The target is an acyl carrier protein from a Gammaproteobacteria bacterium: MTDSQQIEQRIKRIIADKTKLDEADLHAGLNLEESGLDSFARIELILVIEEEFDIELSDSESANVATIADIVTLIAAKVGT

The starting binder is an antibody Fv, with heavy and light variable domains: VH: QVQLVQSGAEVKKPGSSVKVSCKASGGTFSNHPISWVRQAPGQGLEWMGWIRAGFGVTNYAQKFQGRVIITADESSNTAYMELNSLKSEDTAVYYCAKTRRVLIRVGGRAYARLLTIWGQGTMVTVSS VL: DIVLTQTPLSLPVSLGDQASISCRSSQSLLSSNGNTYLHWYLQKPGQSPKLLIYKVSNRFSGVPDRFSGSGSGTDFTLKISRVEAEDLGVYFCSQSLEGLRWTFGAGTKLELK

Modelled complex:
Amino acid sequence: MTDSQQIEQRIKRIIADKTKLDEADLHAGLNLEESGLDSFARIELILVIEEEFDIELSDSESANVATIADIVTLIAAKVGT
Amino acid sequence: QVQLVQSGAEVKKPGSSVKVSCKASGGTFSNHPISWVRQAPGQGLEWMGWIRAGFGVTNYAQKFQGRVIITADESSNTAYMELNSLKSEDTAVYYCAKTRRVLIRVGGRAYARLLTIWGQGTMVTVSS
Amino acid sequence: DIVLTQTPLSLPVSLGDQASISCRSSQSLLSSNGNTYLHWYLQKPGQSPKLLIYKVSNRFSGVPDRFSGSGSGTDFTLKISRVEAEDLGVYFCSQSLEGLRWTFGAGTKLELK
């Protein structure tokens, strides 16, 4: 399992755990806003991700996240540093 | 709370290697960096590097690049620091340490990642 | 690497004195995100370092308010308004501007006259 696949699986678990979205409907291309993730849920998701991976996401970085794939890419870059 | 427990003191000859272990308990650290910091007697602190165990990603201080190898065993929650080609100048206490996120302000996303969890230290003495 | 220079290296005091320790950085520790990544640790004899102050002026949990930090850019100061016996030890400044690539000052030993 690649690092990106590990991150993706973990992100799907976090989303399903913190929201009412069904894990079976979560895929890399899913647009978070269009799936019903409101602004509070997005803020909560970012905070959980930062704690889970011990990384720092700026407001501009987190604002540019639209899909699960965007999150995975951002996390993969951050854990390298 | 995460606790870091290190292996015992070692006495080594010049030219040899040492491998110090650091076991985490009370939580997981697979995705979090575990840092190694040393302190020669009466001297300051030197950061050596860190590892994110779950990814196998390492980052080394320039001074130690090529001499230090940081590894981890996820199944035992243990990180290792190996220092090669030991010299008398490598006599020091070696610490493992972990960052935690510390919230600066309530109601905001202001925080700091800081070394707040430290192992007890491992004395490594290099002498002939 | 970012070099931190502490002065003085030794600071003899009497209990109840005010103490002041300086840390100068070889480059600004101000990030583009507006944070300044300068921290202070205290190491008592035979112990691991303990976080005291982070991001210039924020006291870590359990740190008494007689400790205060100040400064900006490259020049920083730790002050103790009334030194107590438990404050004796070695104080280190540290930086994390470039992520988790820590560097530390050489330390200031706070000791009784």

The site is an acidic stretch of the target, where a helix carrying Glu50, Glu51, Glu52 and Phe53 runs into a loop carrying Asp54 and Glu56. Beside it, Ile7, Phe53 and Val79 form a hydrophobic patch near the chain's two ends. The three heavy-chain binding loops (CDRs) make nearly all the starting contacts, while light Tyr37 hydrogen-bonds to Glu56.

Numbering is sequential along each chain. Antibody residues are marked heavy or light, and unmarked residues belong to the target. Every structure and binding outcome here is computed, not measured.

## Mutant 1: heavy Asn31

The heavy asparagine 31 to glutamine mutant looks, in prediction, like a far worse binder than the starting design. In CDR-H1, the asparagine hydrogen-bonds to Glu52 and rests against Phe53. With glutamine, no reliable complex emerges. The amide is retained but sits one carbon farther out, suggesting that reach matters here as well as chemistry.

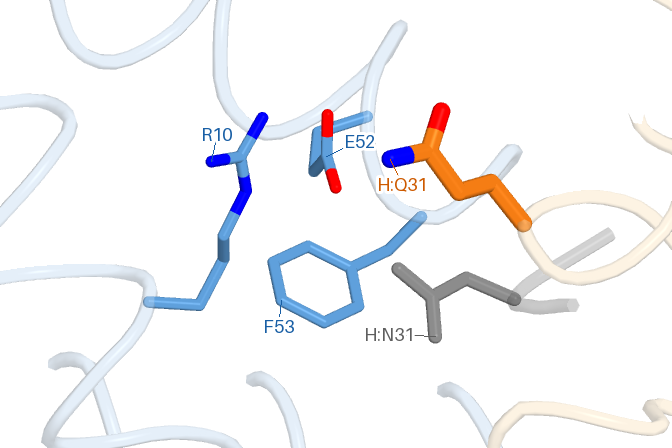
Heavy asparagine 31 to glutamine near Arg10, Glu52 and Phe53, with the old side chain gray, the new one orange and target residues blue. In every panel, a dashed line is a polar contact in that particular model; the text follows the consensus of the predictions, so the two can differ.

## Mutant 2: heavy Arg109 and Tyr111

Changing heavy arginine 109 to phenylalanine and heavy tyrosine 111 to leucine makes predicted binding much weaker. In CDR-H3, the arginine forms salt bridges with Glu50 and Asp59, and the tyrosine hydrogen-bonds to Glu50. Neither replacement can offer a carboxylate such bonds, which may be why the mutant finds no dependable placement. Their separate effects are unknown.

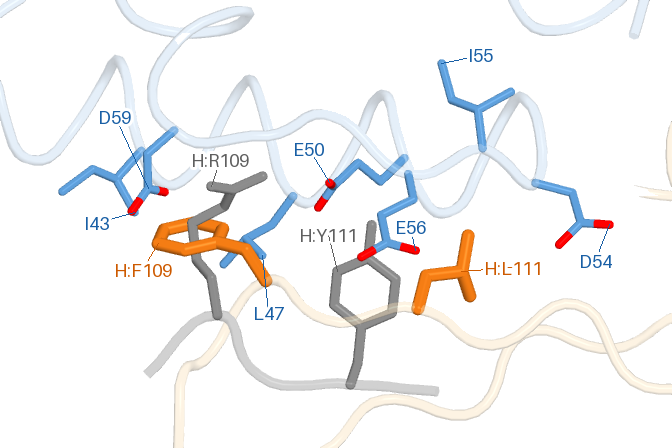
Heavy arginine 109 to phenylalanine and tyrosine 111 to leucine, near Leu47, Glu50, Glu56 and Asp59.

## Mutant 3: heavy Thr99

When heavy threonine 99 to arginine is introduced, modelled binding improves. The threonine, at the base of CDR-H3, hydrogen-bonds to Asp54. Arginine forms salt bridges with both Asp54 and Glu51, so a long, positive side chain seems to suit this acidic cluster. Nearby, heavy Arg101 gains a salt bridge to Glu52, though heavy Arg113 loses its bond to the Asp54 backbone. This mutant becomes the running best.

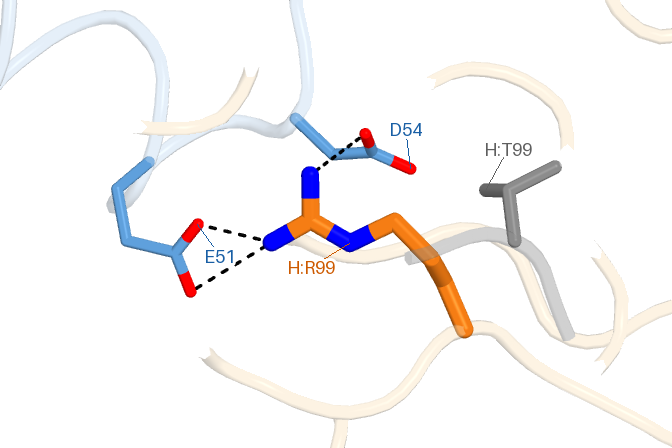
Heavy arginine in place of threonine 99, beside Glu51 and Asp54.

## Mutant 4: heavy Arg109

For heavy arginine 109 to serine, the prediction is a binder likely on par with the running best. The arginine has a salt bridge to Glu50 and a hydrogen bond to the Leu57 backbone, while serine makes no lasting contact. Those bonds appear dispensable here, a reminder that a visible salt bridge need not add much. The mutation is not kept.

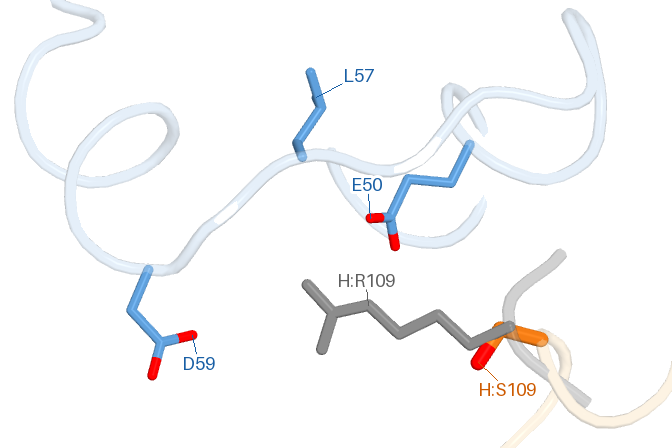
Heavy arginine 109 to serine, with Glu50, Leu57 and Asp59.

## Mutant 5: heavy Arg52 and Arg113

With heavy arginine 52 to lysine and heavy arginine 113 to glycine, predicted affinity declines sharply. Heavy Arg52, in CDR-H2, hydrogen-bonds to the backbones of Phe53, Asp54 and Val79, and heavy Arg113 now pairs with Glu56. The mutant has no convincing bound arrangement. Lysine keeps the charge but lacks arginine's broad array of hydrogen-bond donors, while glycine removes a side chain altogether. Either could be responsible.

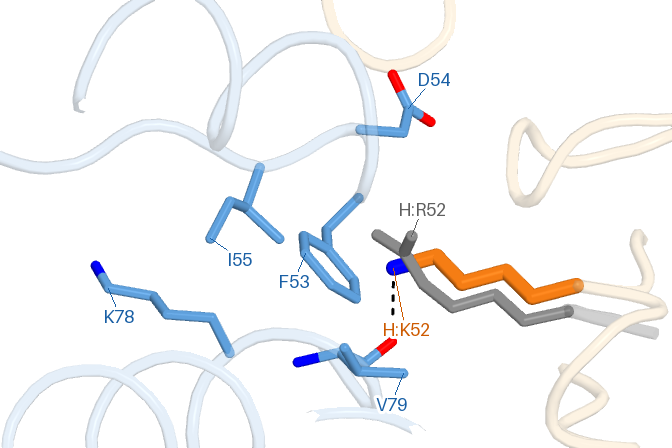
Heavy arginine 52 to lysine, near Phe53, Asp54 and Val79.

## Mutant 6: heavy Arg109 and Arg113

The mutant with heavy arginine 109 to lysine and heavy arginine 113 to glutamate looks far worse than the running best in the model. The arginines pair with Glu50 and Glu56 respectively, and without them no trustworthy complex forms. Since serine is tolerated at heavy 109, suspicion falls on placing a negative charge near Glu56 in this arrangement, though neither mutation is isolated.

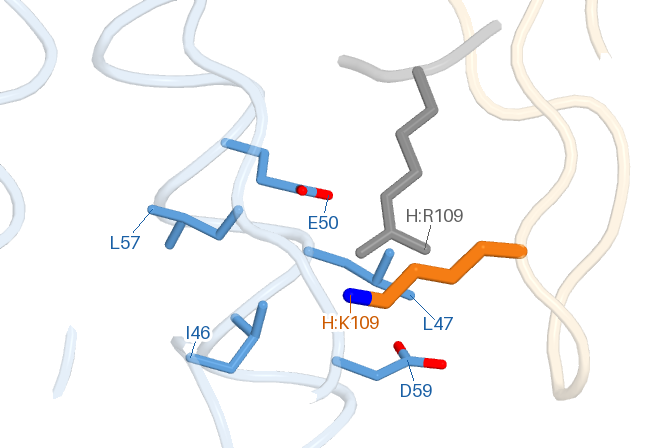
Heavy arginine 109 to lysine, near Glu50, Leu57 and Asp59.

## Mutant 7: heavy Ile104 and Gly107

Together, heavy isoleucine 104 to proline and heavy glycine 107 to arginine weaken computed binding. The isoleucine lies against Val48, a contact proline loses, and neither residue at heavy 107 holds on to the target. The binder shifts, parting heavy Trp50 from Thr81. Adding proline and removing glycine both restrict the backbone, so CDR-H3 may be less able to adopt a suitable shape.

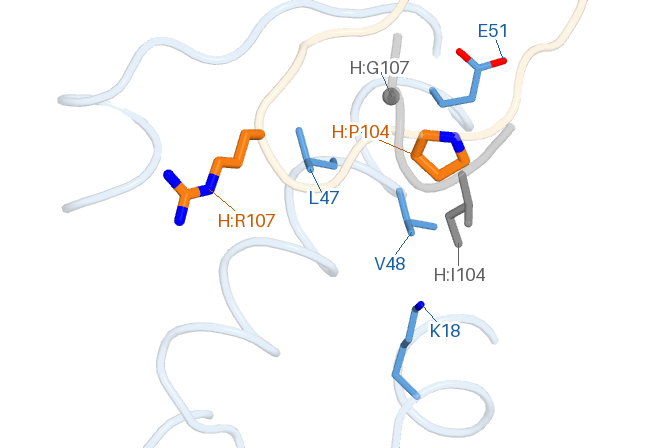
Heavy isoleucine 104 to proline and glycine 107 to arginine, with Leu47, Val48 and Glu51.

## Mutant 8: heavy Pro33 and Tyr111

When heavy proline 33 to arginine and heavy tyrosine 111 to lysine enter the running best, predicted binding improves. The proline rests on Asp54, whereas arginine hydrogen-bonds to it through its own backbone, which proline cannot do as a donor. The tyrosine has no persistent contact by now, and lysine only grazes Leu47.

The binder shifts, bringing heavy Arg101 against Glu50 and Glu51 while heavy Arg99 loses its Glu51 salt bridge. The backbone bond and the added positive charge may both help. Both mutations are carried forward.

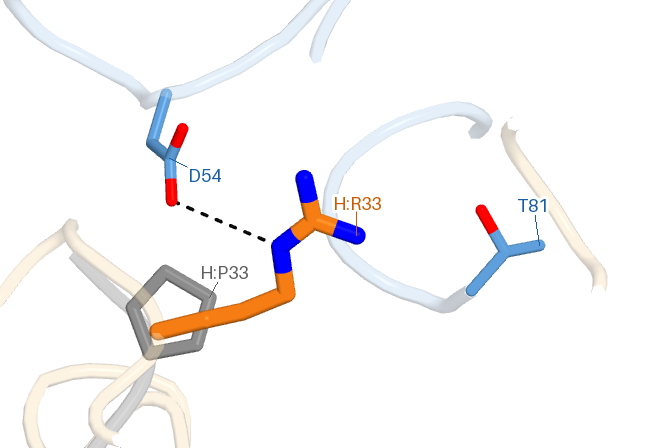
Heavy proline 33 to arginine, beside Asp54 and Thr81.

## Mutant 9: light Gly99

Light glycine 99 to tyrosine gives a binder predicted to be looser than the running best. Neither residue at this CDR-L3 position keeps in contact with the target, yet the binder moves. Heavy Arg99 regains Glu51, but heavy Asn31 loses its bond to Glu52 and heavy Arg101 loses contacts with Glu50 and Glu51. The bulky ring may act indirectly, by altering how the loops sit together.

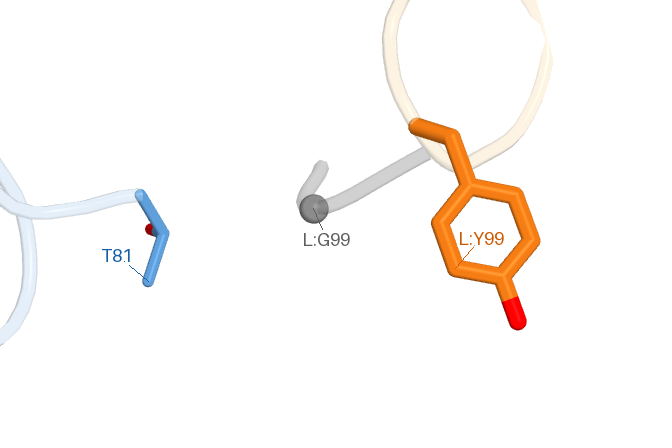
Light glycine 99 to tyrosine, shown with Thr81.

## Mutant 10: heavy Gly54 and light Glu98

For heavy glycine 54 to isoleucine with light glutamate 98 to aspartate, expected affinity falls steeply. The glycine's backbone hydrogen-bonds to Gln6, and the glutamate bonds to the backbone of Glu56. The mutant cannot be placed with confidence. A branched side chain might strain the CDR-H2 turn, or the shorter acid might fail to reach its partner.

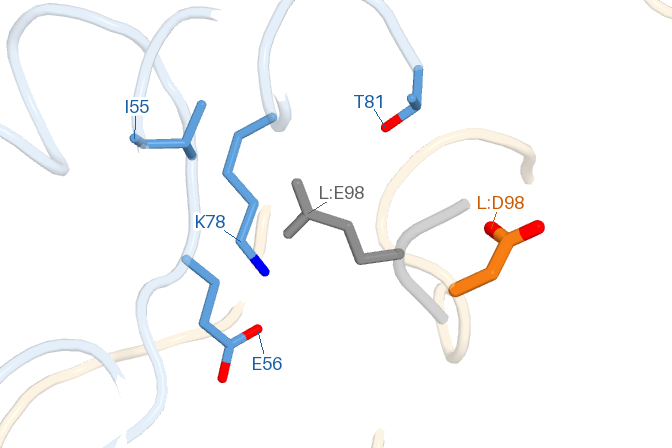
Light glutamate 98 to aspartate, near Ile55, Glu56 and Lys78.

## Mutant 11: heavy Leu114

The heavy leucine 114 to serine mutant is predicted to bind far worse than the running best. The leucine has no stable target contact, so the contacts do not explain why serine leaves the complex so uncertain. One possibility is that the hydrophobic side chain supports CDR-H3 from within the antibody.

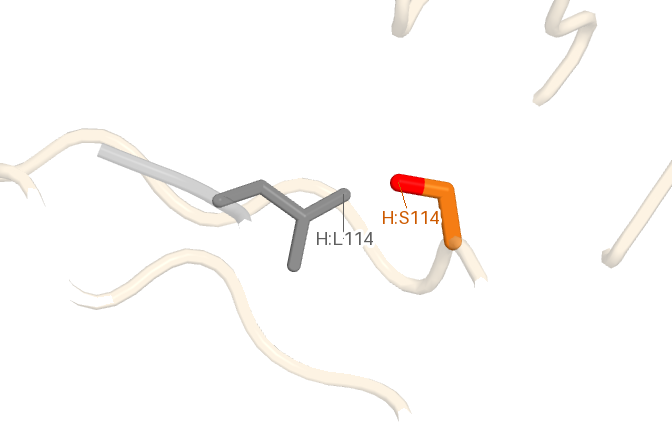
Heavy leucine 114 to serine, with no target residue close enough to draw.

## Mutant 12: heavy Arg109

Heavy arginine 109 to tyrosine makes modelled binding weaker. By this stage the arginine has no regular partner on the target, and tyrosine finds none. The binder shifts, and heavy Asn31 gains a bond to Arg10 while heavy Arg101 loses contacts with Glu50 and Glu51. Given the earlier tolerance of serine, an awkwardly placed ring is a more plausible cause than the lost charge.

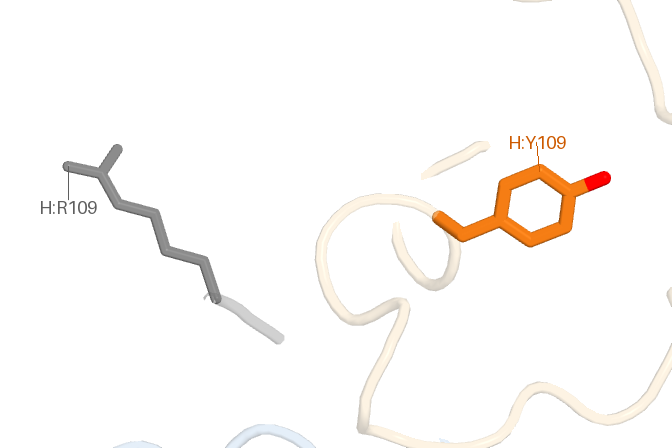
Heavy arginine 109 to tyrosine, with no target residue within drawing range.

## Mutant 13: heavy Arg105 and light Glu98

When heavy arginine 105 to glutamate and light glutamate 98 to proline are introduced, computed binding declines. The arginine's salt bridge with Glu44 disappears, and its replacement merely brushes Phe40. The proline still touches Glu56 but loses the hydrogen bond to its backbone. The antibody docks differently, perhaps because of repulsion from Glu44, though the proline may contribute too.

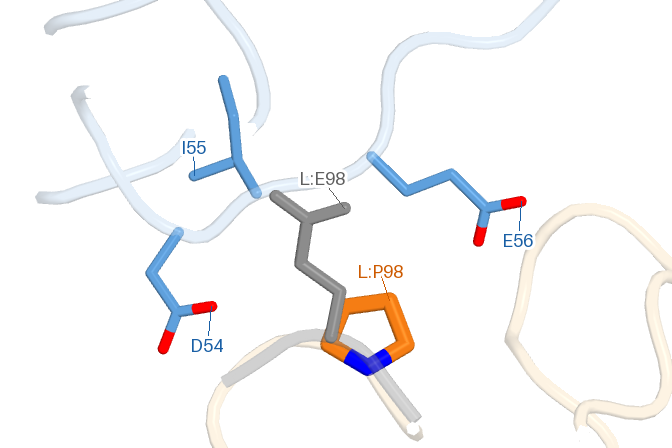
Light glutamate 98 to proline, near Asp54, Ile55 and Glu56.

## Mutant 14: heavy Arg52 and Leu103

Heavy arginine 52 to glycine with heavy leucine 103 to valine yields a binder expected to be much looser than the running best. Glycine cannot supply the arginine's bonds to the Phe53, Asp54 and Val79 backbones, and valine has less reach than the leucine that meets Leu47. No credible complex results. Losing the arginine looks the larger disruption, but that is an inference.

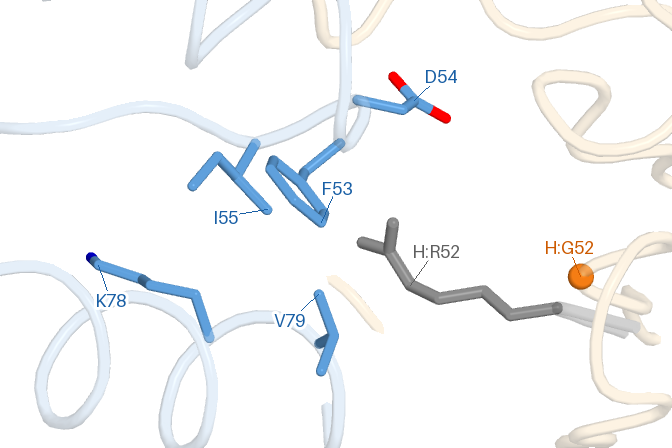
Heavy arginine 52 to glycine, with Phe53, Asp54 and Val79.

## Mutant 15: heavy Arg113 and light Phe60

For heavy arginine 113 to glutamate with light phenylalanine 60 to leucine, predicted affinity improves. Neither position, in CDR-H3 and CDR-L2 respectively, engages the target steadily before or after. Instead, Glu56 changes partners, losing bonds to heavy Arg101 and light Glu98 while gaining a hydrogen bond from light Asn35 and a salt bridge with light Lys55.

The effect seems indirect and cannot be assigned to either mutation. The same heavy glutamate appears in mutant 6, but there it has a different companion and replaces an arginine still paired with Glu56. Both mutations join the running best.

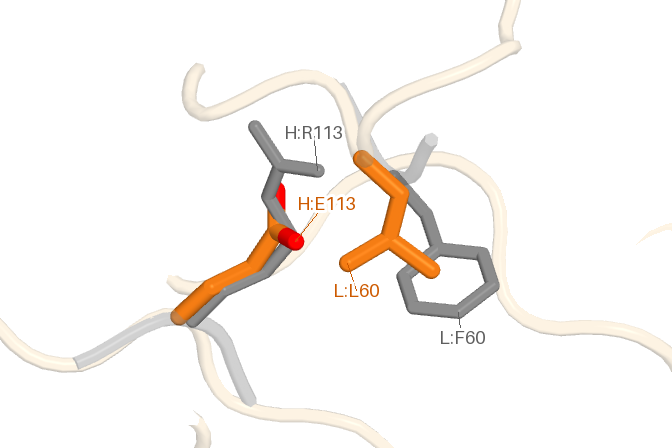
Heavy arginine 113 to glutamate and light phenylalanine 60 to leucine, with no target residue near enough to show.

## Mutant 16: heavy Thr28 and Arg52

The mutant with heavy threonine 28 to lysine and heavy arginine 52 to tyrosine looks, by prediction, far worse than the running best. The threonine touches Glu52, and the arginine's backbone partners now include Thr81. The mutant settles into no reliable position. A single tyrosine hydroxyl is unlikely to reproduce that network, although the long lysine could also interfere.

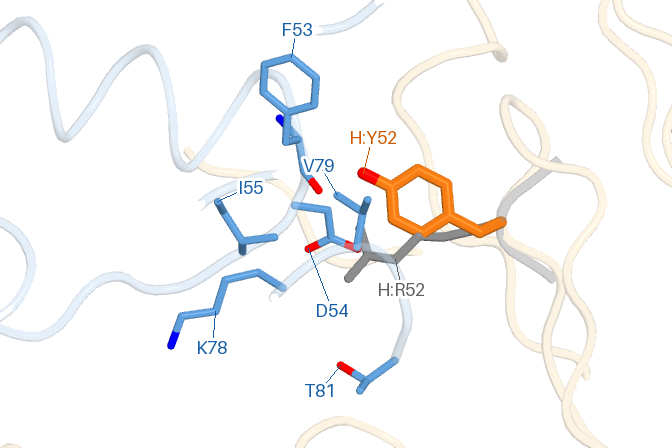
Heavy arginine 52 to tyrosine, near Phe53, Asp54, Val79 and Thr81.

## Mutant 17: heavy Arg33 and Phe55

Heavy arginine 33 to serine and heavy phenylalanine 55 to tyrosine together make predicted binding much weaker. The arginine bonds to Asp54 and the Thr81 backbone, while the phenylalanine nestles against Asp3, Ile7, Phe53 and Val79. The mutant's placement is unresolved. Serine is probably too short to reach Thr81, and tyrosine brings a hydroxyl to a largely hydrophobic patch. Either or both may matter.

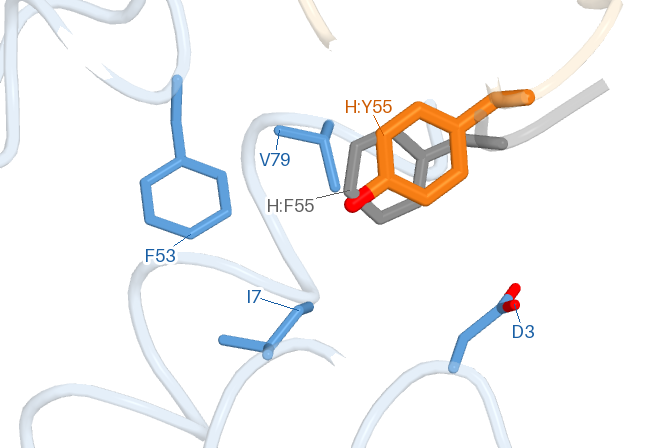
Heavy phenylalanine 55 to tyrosine, with Asp3, Ile7, Phe53 and Val79.

## What the target wants

The best design overall is mutant 15: VH: QVQLVQSGAEVKKPGSSVKVSCKASGGTFSNHRISWVRQAPGQGLEWMGWIRAGFGVTNYAQKFQGRVIITADESSNTAYMELNSLKSEDTAVYYCAKRRRVLIRVGGRAKAELLTIWGQGTMVTVSS VL: DIVLTQTPLSLPVSLGDQASISCRSSQSLLSSNGNTYLHWYLQKPGQSPKLLIYKVSNRLSGVPDRFSGSGSGTDFTLKISRVEAEDLGVYFCSQSLEGLRWTFGAGTKLELK

It carries heavy Arg33, Arg99, Lys111 and Glu113, plus light Leu60. It is predicted to bind far better than the starting design, with moderate confidence in the modelled interface.

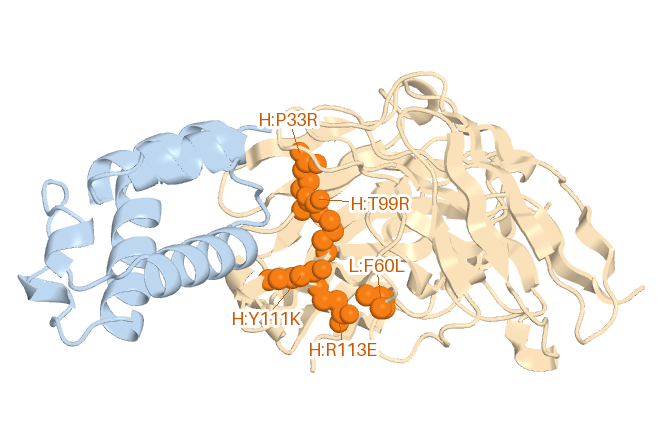
The final complex, with the target pale blue, the binder pale orange and side chains that differ from the start as orange spheres.

The predictions favor well-placed positive side chains along the acidic helix and loop. The clearest case is heavy Arg99 at Asp54. Heavy Arg101 also pairs with Asp54, heavy Arg105 with Glu44 and light Lys55 with Glu56, while light Asn35 and Tyr37 add hydrogen bonds to Glu56.

They also favor a short amide at heavy 31 for Glu52, and arginine at heavy 33 and 52 to bond with exposed target backbone. Hydrophobic contact comes from heavy Phe55 on Ile7, Phe53 and Val79, and from heavy Leu103 on Leu47. Of these, only heavy 31 is tested alone. Every replacement of heavy Arg52 fares very poorly, though always alongside another mutation.

The predictions argue against lengthening heavy Asn31, placing tyrosine at heavy 109 or light 99, and swapping heavy Leu114 for serine. Less certainly, they disfavor an acid facing Glu44 and restricting the tip of CDR-H3. Positive charge is not needed everywhere, and residues that never grip the target can still change the predicted binding.